A patch of helices that mixes greasy and polar side chains poses a chemical problem for a binder: it has to cover the hydrocarbon closely without stranding polar groups away from water. Here the patch belongs to an anti-sigma factor antagonist from Marinactinospora thermotolerans, and the binder is a nanobody. All structures and effects come from computer prediction, and none has been confirmed by experiment.

Target sequence: MHAPCAHDAPLLVPAPVEIDMDVADEFGRHLTEAIAAGPRRVIVDMTRTVFCDSSGISAIMAAFNRIHAGGPLLCLAAPHPRVRRVLTIVGLDLLMPVHADLDEALTG

Starting nanobody: QVQLVESGGALVQPGGSLRLSCAASGFTDPILYMRWYRQAPGKEREWVAGMLVLINLPSYEDSVKGRFTISRDDARNTVYLQMNSLKPEDTAVYYCNVLSRRDYWGQGTQVTVSS

Co-folded model of the target and the binder:
Amino acid sequence: MHAPCAHDAPLLVPAPVEIDMDVADEFGRHLTEAIAAGPRRVIVDMTRTVFCDSSGISAIMAAFNRIHAGGPLLCLAAPHPRVRRVLTIVGLDLLMPVHADLDEALTG
Amino acid sequence: QVQLVESGGALVQPGGSLRLSCAASGFTDPILYMRWYRQAPGKEREWVAGMLVLINLPSYEDSVKGRFTISRDDARNTVYLQMNSLKPEDTAVYYCNVLSRRDYWGQGTQVTVSS
Repeated sequence: MHAPCAHDAPLLVPAPVEIDMDVADEFGRHLTEAIAAGPRRVIVDMTRTVFCDSSGISAIMAAFNRIHAGGPLLCLAAPHPRVRRVLTIVGLDLLMPVHADLDEALTG
Repeated sequence: QVQLVESGGALVQPGGSLRLSCAASGFTDPILYMRWYRQAPGKEREWVAGMLVLINLPSYEDSVKGRFTISRDDARNTVYLQMNSLKPEDTAVYYCNVLSRRDYWGQGTQVTVSS
């Protein structure tokens, strides 16, 4: 089996350890840039993330809403249970895939 | 039958303010997100602001942050967009969008910012 073409490969955007108001704007800019680069998938790599507040949620939602028809699929890889619970409580899992591990997001 | 009725669009001078409203009725599935989009002549429709309904969490496009405020009246199923410090670049048809099982769109309301 051939690996996907280089432009078909997912683009990983590493998330901060704590996503709060101090870093949310910069994190959001990185997401927006990744979406604009035009991959089929953008994966927010939250494997190191242990905290995400409402400013982080707003940054993710702003990035999600900037995706046009035919644009990238935005996915979250959030293994930390408390972070994934926050994402689920606010309903993000109803809008985009939220994976418990990065390997699921990469094959997906 | 789902209905989205926008109102409040007008002609205003630069620096002025407007308040748009969108009344939503007829939904049988949960409403996930209530949004405002706009489309200027010759341009694609672009997202402006949104409200994640479960927790009333607003989010905004960078160009409108600090000038526009989205809010919601839970009792009336109505979302508002308060637009302050309006610029000519804000001229567009503004559309209400409700994301439930799928996207639902209003007919649009014209906002014109001109001297």

Numbering runs sequentially along each chain, with no antibody scheme. At the start, the nanobody's CDR2 loop meets the target's Ile57, Ser58 and Val90, while CDR1 and CDR3 reach the target's Met61, Asn65, Leu94 and Leu95. The framework adds Trp47, against the target's Ala62 and Asn65, and salt bridges to the target's Asp25 and Arg66. Each round makes substitutions in the parent, the best design so far, and is compared with it.

## Round 1: position 59

What happens when p.Ser59Asp puts a charge in CDR2? It is strongly disfavored by the calculation. The parent's serine rests against the target's Ser58, whereas the variant cannot be placed with confidence. A carboxylate is costly to strip of water, and this spot probably offers little in return.

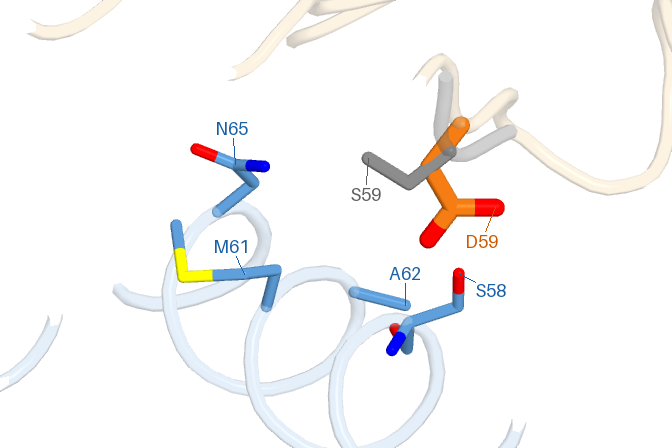
The p.Ser59Asp substitution near target Ser58, Met61, Ala62 and Asn65, with the old side chain gray, the new one orange and the target blue. Throughout, dashed lines are the polar contacts of just the one model drawn; a bond that most other predictions lack is treated as absent in the text.

## Round 2: position 57

Does side-chain branching matter in CDR2, as in p.Leu57Ile? The calculation is indifferent, so the parent stays. Isoleucine keeps leucine's contact with the target's Ile57 and adds the target's Val90, while the binder's Leu52 shifts from that valine to the target's Met61. One hydrophobic arrangement seems as good as the other.

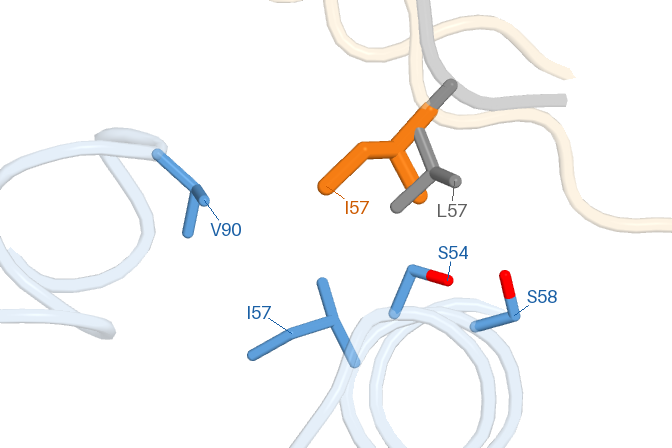
The p.Leu57Ile substitution with target Ser54, Ile57, Ser58 and Val90.

## Round 3: position 55

How does an amide fare in CDR2 with p.Ile55Asn? The calculation disfavors it heavily. Isoleucine lies against the target's Val90, and with asparagine no reliable pose emerges. A valine side chain cannot hydrogen-bond, so the amide probably gives up a hydrophobic contact for nothing.

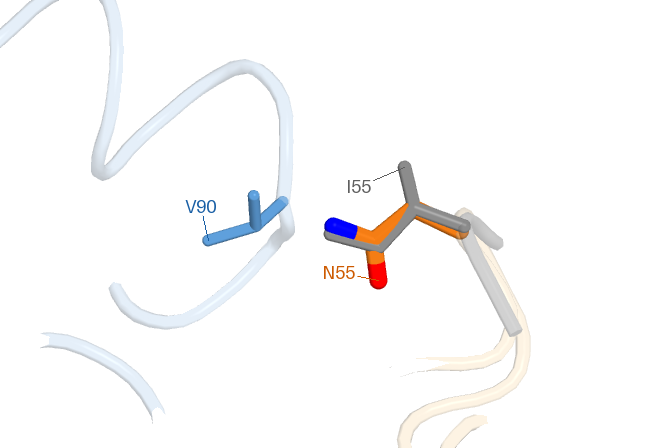
The p.Ile55Asn substitution beside target Val90.

## Round 4: position 52

Can CDR2 take the ring of p.Leu52Pro? This is strongly disfavored. Leucine touches the target's Val90, but the proline variant's placement is uncertain. Proline has less reach and restricts the backbone, and either could upset the loop.

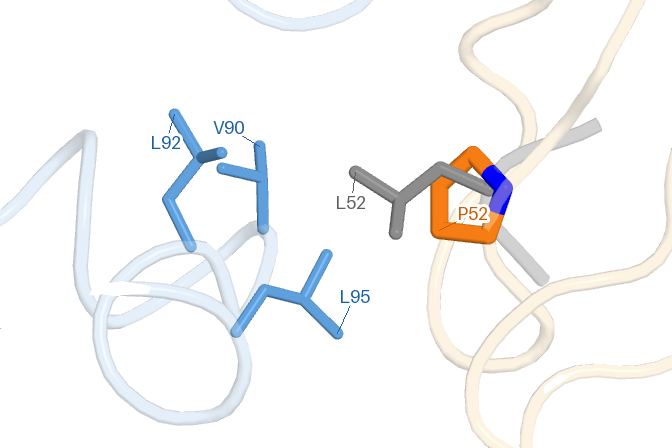
The p.Leu52Pro substitution with target Val90, Leu92 and Leu95.

## Round 5: position 32

What does an acid do in CDR1 with p.Leu32Asp? It is disfavored by a wide margin. The parent pairs this leucine with the target's Leu94, and the variant has no dependable pose. Pressing a charge against hydrocarbon is the likely penalty.

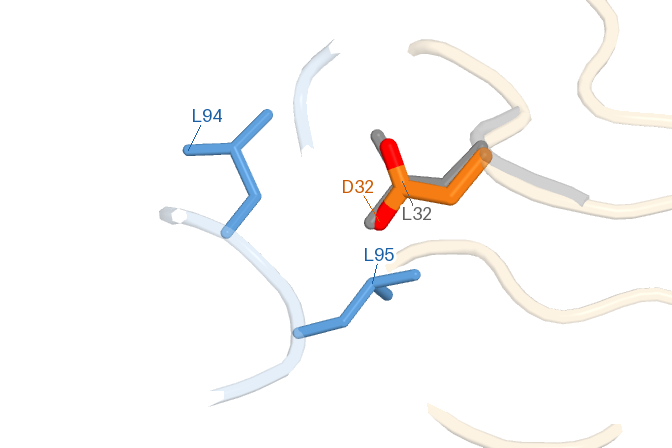
The p.Leu32Asp variant laid onto the parent's pose, near target Leu94 and Leu95.

## Round 6: position 57

Can lysine's long chain stand in for leucine in p.Leu57Lys? The calculation strongly disfavors the exchange. Leucine meets the target's Ile57, while the lysine variant finds no convincing placement. Its methylenes are greasy, but its charged tip probably suits this contact poorly.

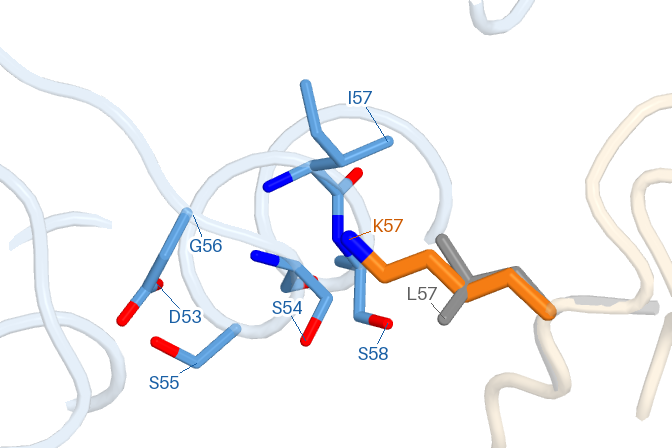
The p.Leu57Lys variant laid onto the parent's pose, near target Asp53 through Ser58.

## Round 7: position 59

What about a long, nonpolar side chain, as in p.Ser59Met? It is plainly disfavored. Serine's contact with the target's Ser58 gives way to an uncertain pose. Methionine has no charge to bury, so its length or flexibility may be the difficulty.

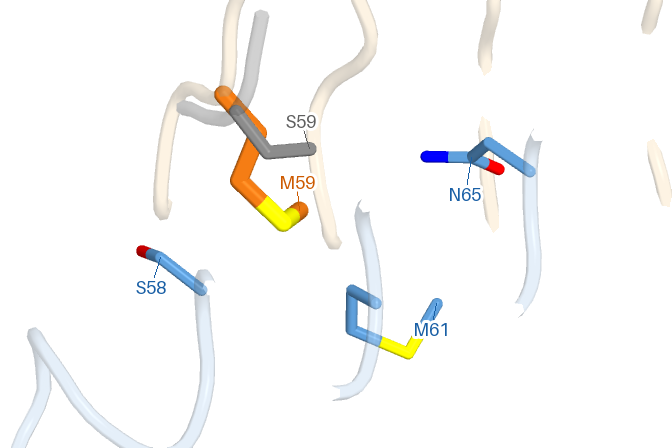
The p.Ser59Met substitution with target Ser58, Met61 and Asn65.

## Round 8: position 57

How does a neutral polar group do in p.Leu57Gln? The calculation disfavors it sharply. Leucine's partner is the target's Ile57, and glutamine's contacts cannot be read reliably. With isoleucine tolerated and both lysine and glutamine penalized, the position appears to need hydrocarbon.

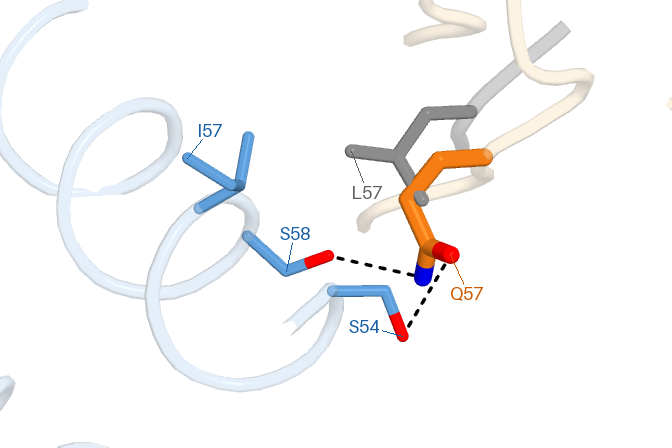
The p.Leu57Gln substitution with target Ser54, Ile57 and Ser58.

## Round 9: position 52

What comes of the extra surface in p.Leu52Trp? It is heavily disfavored. Where leucine sits against the target's Val90, tryptophan leaves the complex poorly defined. The indole may be too bulky for the space between loop and target.

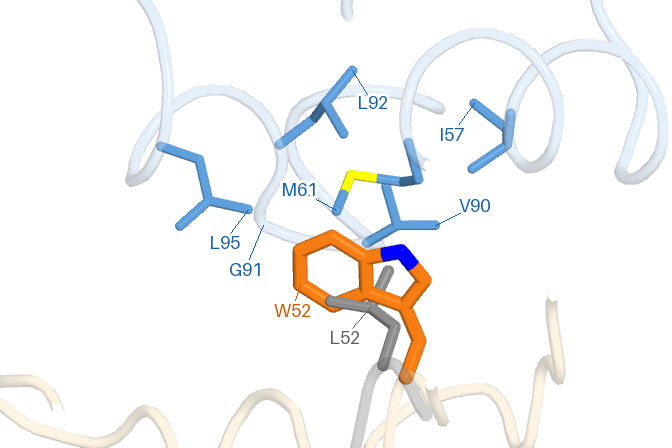
The p.Leu52Trp substitution with target Ile57, Met61, Val90, Gly91, Leu92 and Leu95.

## Round 10: position 54

How does an aromatic ring serve in CDR2 with p.Leu54Phe? The calculation plainly disfavors it. This leucine also touches the target's Val90, and the variant has no trustworthy pose. A rigid, flat ring may adapt less well here than an aliphatic chain.

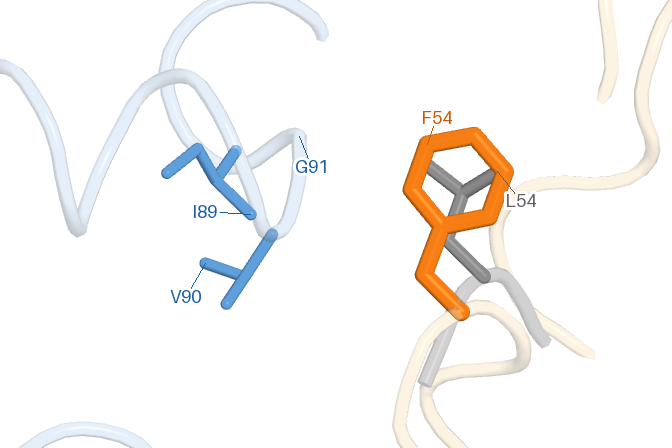
The p.Leu54Phe substitution with target Ile89, Val90 and Gly91.

## Round 11: position 59

What does a branched hydrocarbon bring in p.Ser59Ile? It is plainly favored by the calculation and becomes the parent. Isoleucine keeps serine's contact with the target's Ser58 and extends to the target's Met61 and Ala62, although the backbone hydrogen bond from the binder's Pro58 to that Ser58 is lost. The added packing seems to outweigh the loss. Given the aspartate and methionine results, compact shape probably matters alongside greasiness.

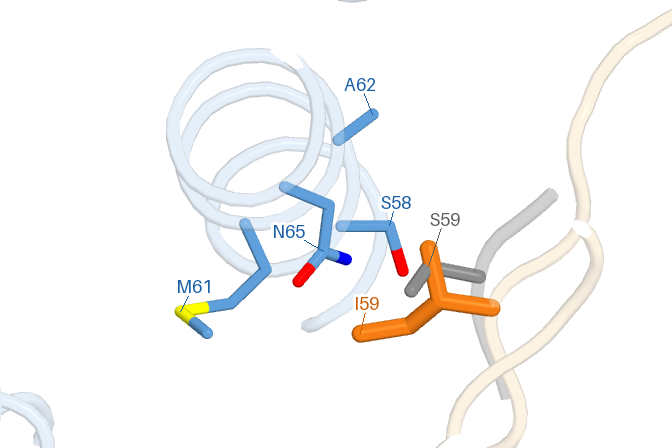
The p.Ser59Ile substitution with target Ser58, Met61, Ala62 and Asn65.

## Round 12: positions 33, 52 and 57

How do CDR1 and CDR2 respond to p.Tyr33His + p.Leu52Arg + p.Leu57Tyr? The set is strongly disfavored. In the parent, Tyr33 touches the target's Met61 and hydrogen-bonds to its Asn65, Leu52 only grazes the target's Ile57, Val90, Leu92 and Leu95, and Leu57 meets the target's Ser54 and Ile57. The variant cannot be placed reliably. Arginine among hydrophobic residues is a plausible liability, but the three effects cannot be separated.

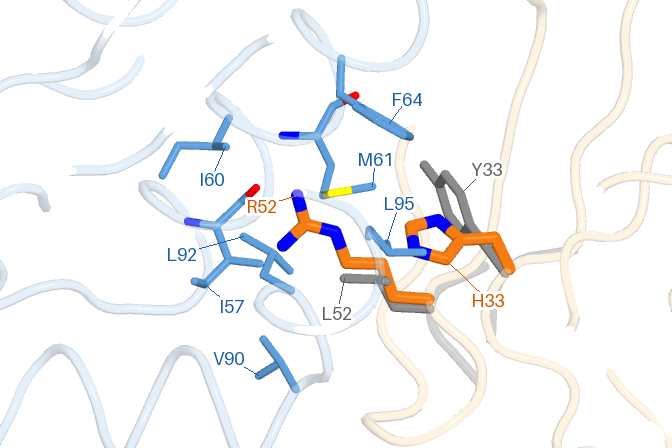
The p.Tyr33His + p.Leu52Arg substitutions, with the variant laid onto the parent's pose, near target Ile57, Met61, Phe64, Val90, Leu92 and Leu95.

## Round 13: position 52

What does a phenyl ring make of leucine's space in p.Leu52Phe? It is plainly disfavored. Leucine's glancing contacts become firmer ones with the target's Ile57, Met61 and Leu92, so the contacts alone do not explain the result. As with tryptophan, bulk may strain the fit.

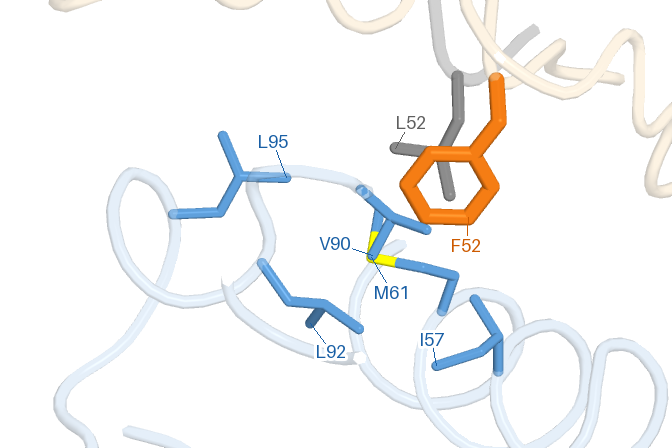
The p.Leu52Phe substitution with target Ile57, Met61, Val90, Leu92 and Leu95.

## Round 14: positions 32, 52 and 57

What follows from combining p.Leu32Val + p.Leu52Pro + p.Leu57Lys? The calculation disfavors this heavily. The parent's Leu32 covers the target's Leu94 and Leu95, and its other two leucines lie as in round 12, but the variant's pose is unresolved. The proline and lysine were each costly alone, so little can be learned about the valine.

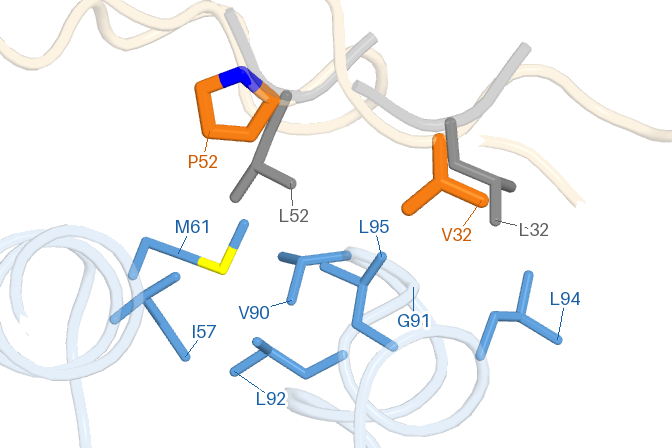
The p.Leu32Val + p.Leu52Pro substitutions with target Ile57, Met61, Val90, Leu92, Leu94 and Leu95.

## Round 15: position 33

How much does a hydroxyl count in p.Tyr33Phe? The calculation is neutral, and the parent is kept. The ring still lies against the target's Met61 and Asn65, but the hydrogen bond to Asn65 is gone. As tyrosine makes it, that bond apparently adds little.

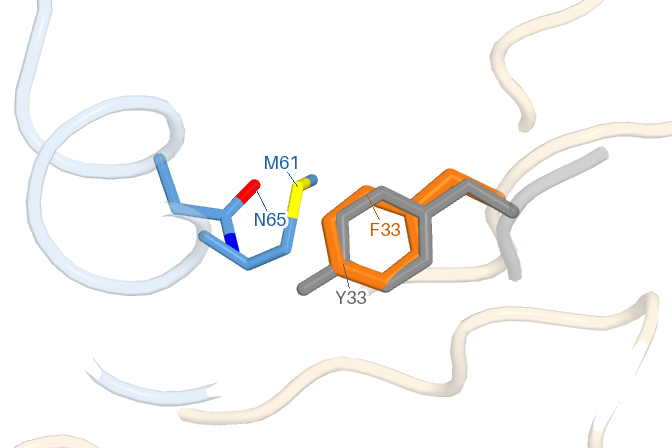
The p.Tyr33Phe substitution with target Met61 and Asn65.

## Round 16: position 33

What if an amide replaces the ring, as in p.Tyr33Gln? This is strongly favored by the calculation and is carried forward. Glutamine hydrogen-bonds to the target's Asn65 but gives up tyrosine's packing against that residue and the target's Met61. Since tyrosine and phenylalanine perform alike, the gain may come from shedding a bulky ring, from a better-placed hydrogen bond, or both.

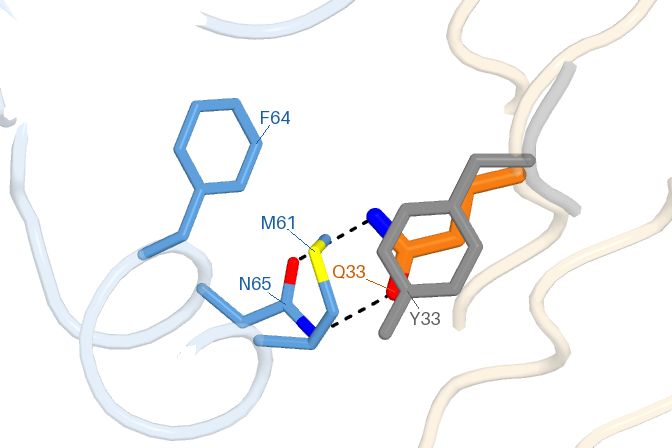
The p.Tyr33Gln substitution with target Met61, Phe64 and Asn65.

## Round 17: positions 32, 57 and 99

What do two rings and an acid do in p.Leu32Phe + p.Leu57Phe + p.Leu99Glu? They are strongly disfavored, and the nanobody adopts a different pose. Its residue 32 moves from the target's Leu94 and Leu95 to Ile89, and its residue 57 from the target's Ile57 to Met61, Phe64 and Leu95. In CDR3, Leu99 touches the target's Phe64 and Leu95, whereas glutamate finds no lasting partner. Losing that hydrophobic contact may contribute, though no single substitution can be blamed.

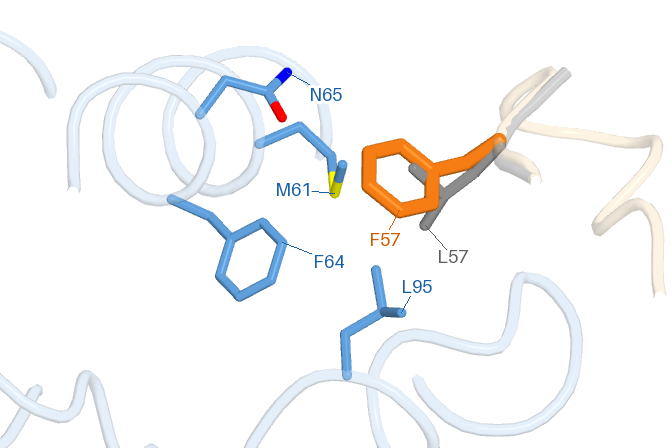
The p.Leu57Phe substitution, with the old binder laid onto the new pose, near target Met61, Phe64, Asn65 and Leu95.

## Round 18: positions 54, 99 and 103

How do CDR2 and CDR3 take p.Leu54Lys + p.Leu99Ile + p.Asp103Glu? The calculation plainly favors the set, and all three enter the parent. Lysine keeps leucine's contact with the target's Val90, adds the target's Ile89 and hydrogen-bonds to the backbone of the target's Thr88. The binder's Ile99 retains the target's Phe64 and Leu95, and neither acid at its position 103 holds a steady contact. A flexible chain with a satisfied polar tip is an appealing explanation, but lysine is not tested alone.

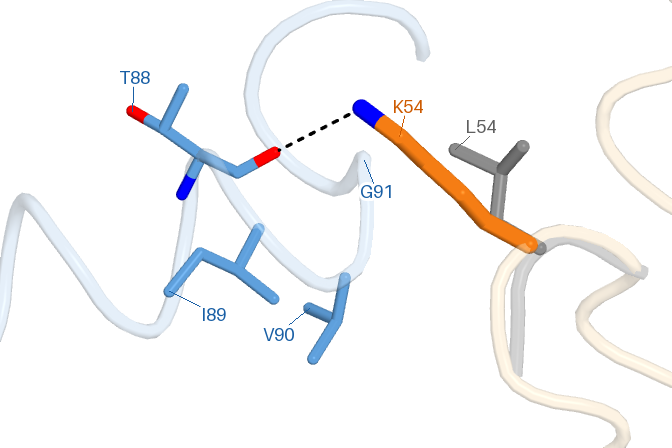
The p.Leu54Lys substitution with target Thr88, Ile89, Val90 and Gly91.

## Round 19: position 52

How does a short acid fare in p.Leu52Asp? It is disfavored by a large margin. Leucine now nestles against the target's Val90 and Leu92, while the aspartate variant has no secure placement. A carboxylate would probably lose its water here without finding a partner.

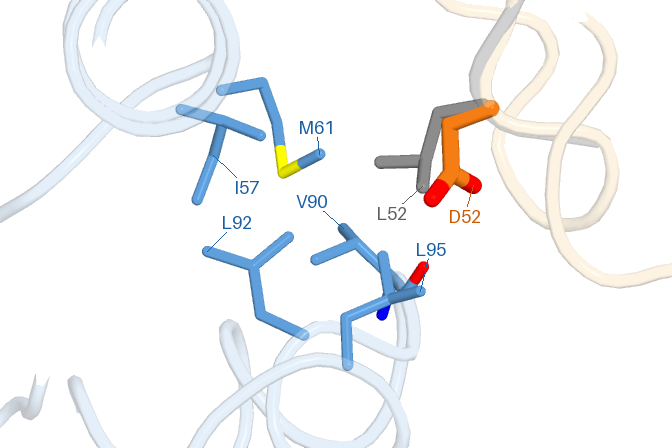
The p.Leu52Asp variant laid onto the parent's pose, near target Ile57, Met61, Val90, Leu92 and Leu95.

## The design and its site

The best design overall comes from round 18 and carries p.Tyr33Gln + p.Leu54Lys + p.Ser59Ile + p.Leu99Ile + p.Asp103Glu. The calculation strongly favors it over the start and models its interface with confidence.

Final nanobody: QVQLVESGGALVQPGGSLRLSCAASGFTDPILQMRWYRQAPGKEREWVAGMLVKINLPIYEDSVKGRFTISRDDARNTVYLQMNSLKPEDTAVYYCNVISRREYWGQGTQVTVSS

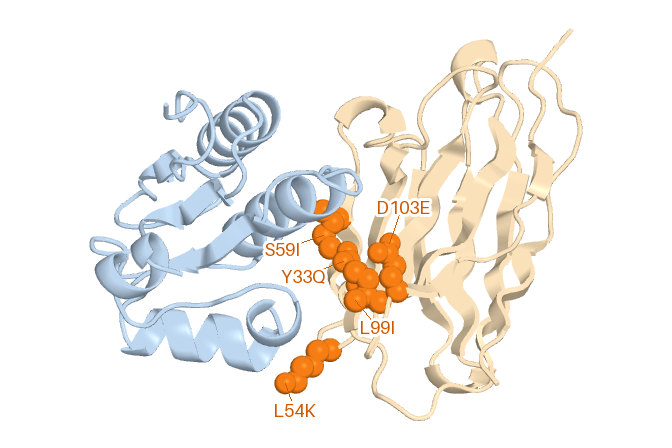
The whole final complex, with the target pale blue, the binder pale orange and the side chains that differ from the start as orange spheres.

The predictions favor medium-sized aliphatic side chains over the target's hydrophobic patch. The binder's Leu32 covers the target's Leu94 and Leu95, its Leu52 and Ile55 meet the target's Val90, and leucine or isoleucine at its position 57 faces the target's Ile57. The binder's Ile99 sits against the target's Phe64 and Leu95, and its compact Ile59 spans the target's Ser58, Met61 and Ala62.

Polar groups appear to suit places where they have a partner. The binder's Gln33 and Arg35 hydrogen-bond to the target's Asn65, and its Asp62 forms a salt bridge with the target's Arg66, which framework Trp47 also touches. The binder's Lys54 reaches the backbone of the target's Thr88, though its support comes only from a combined change.

The predictions argue against acids at binder positions 32, 52 and 59, asparagine at 55, lysine or glutamine at 57, proline at 52 and methionine at 59. They also disfavor aromatic rings at 52 and 54 and prefer glutamine to a ring at 33, which suggests that this target rewards a close fit more than sheer bulk.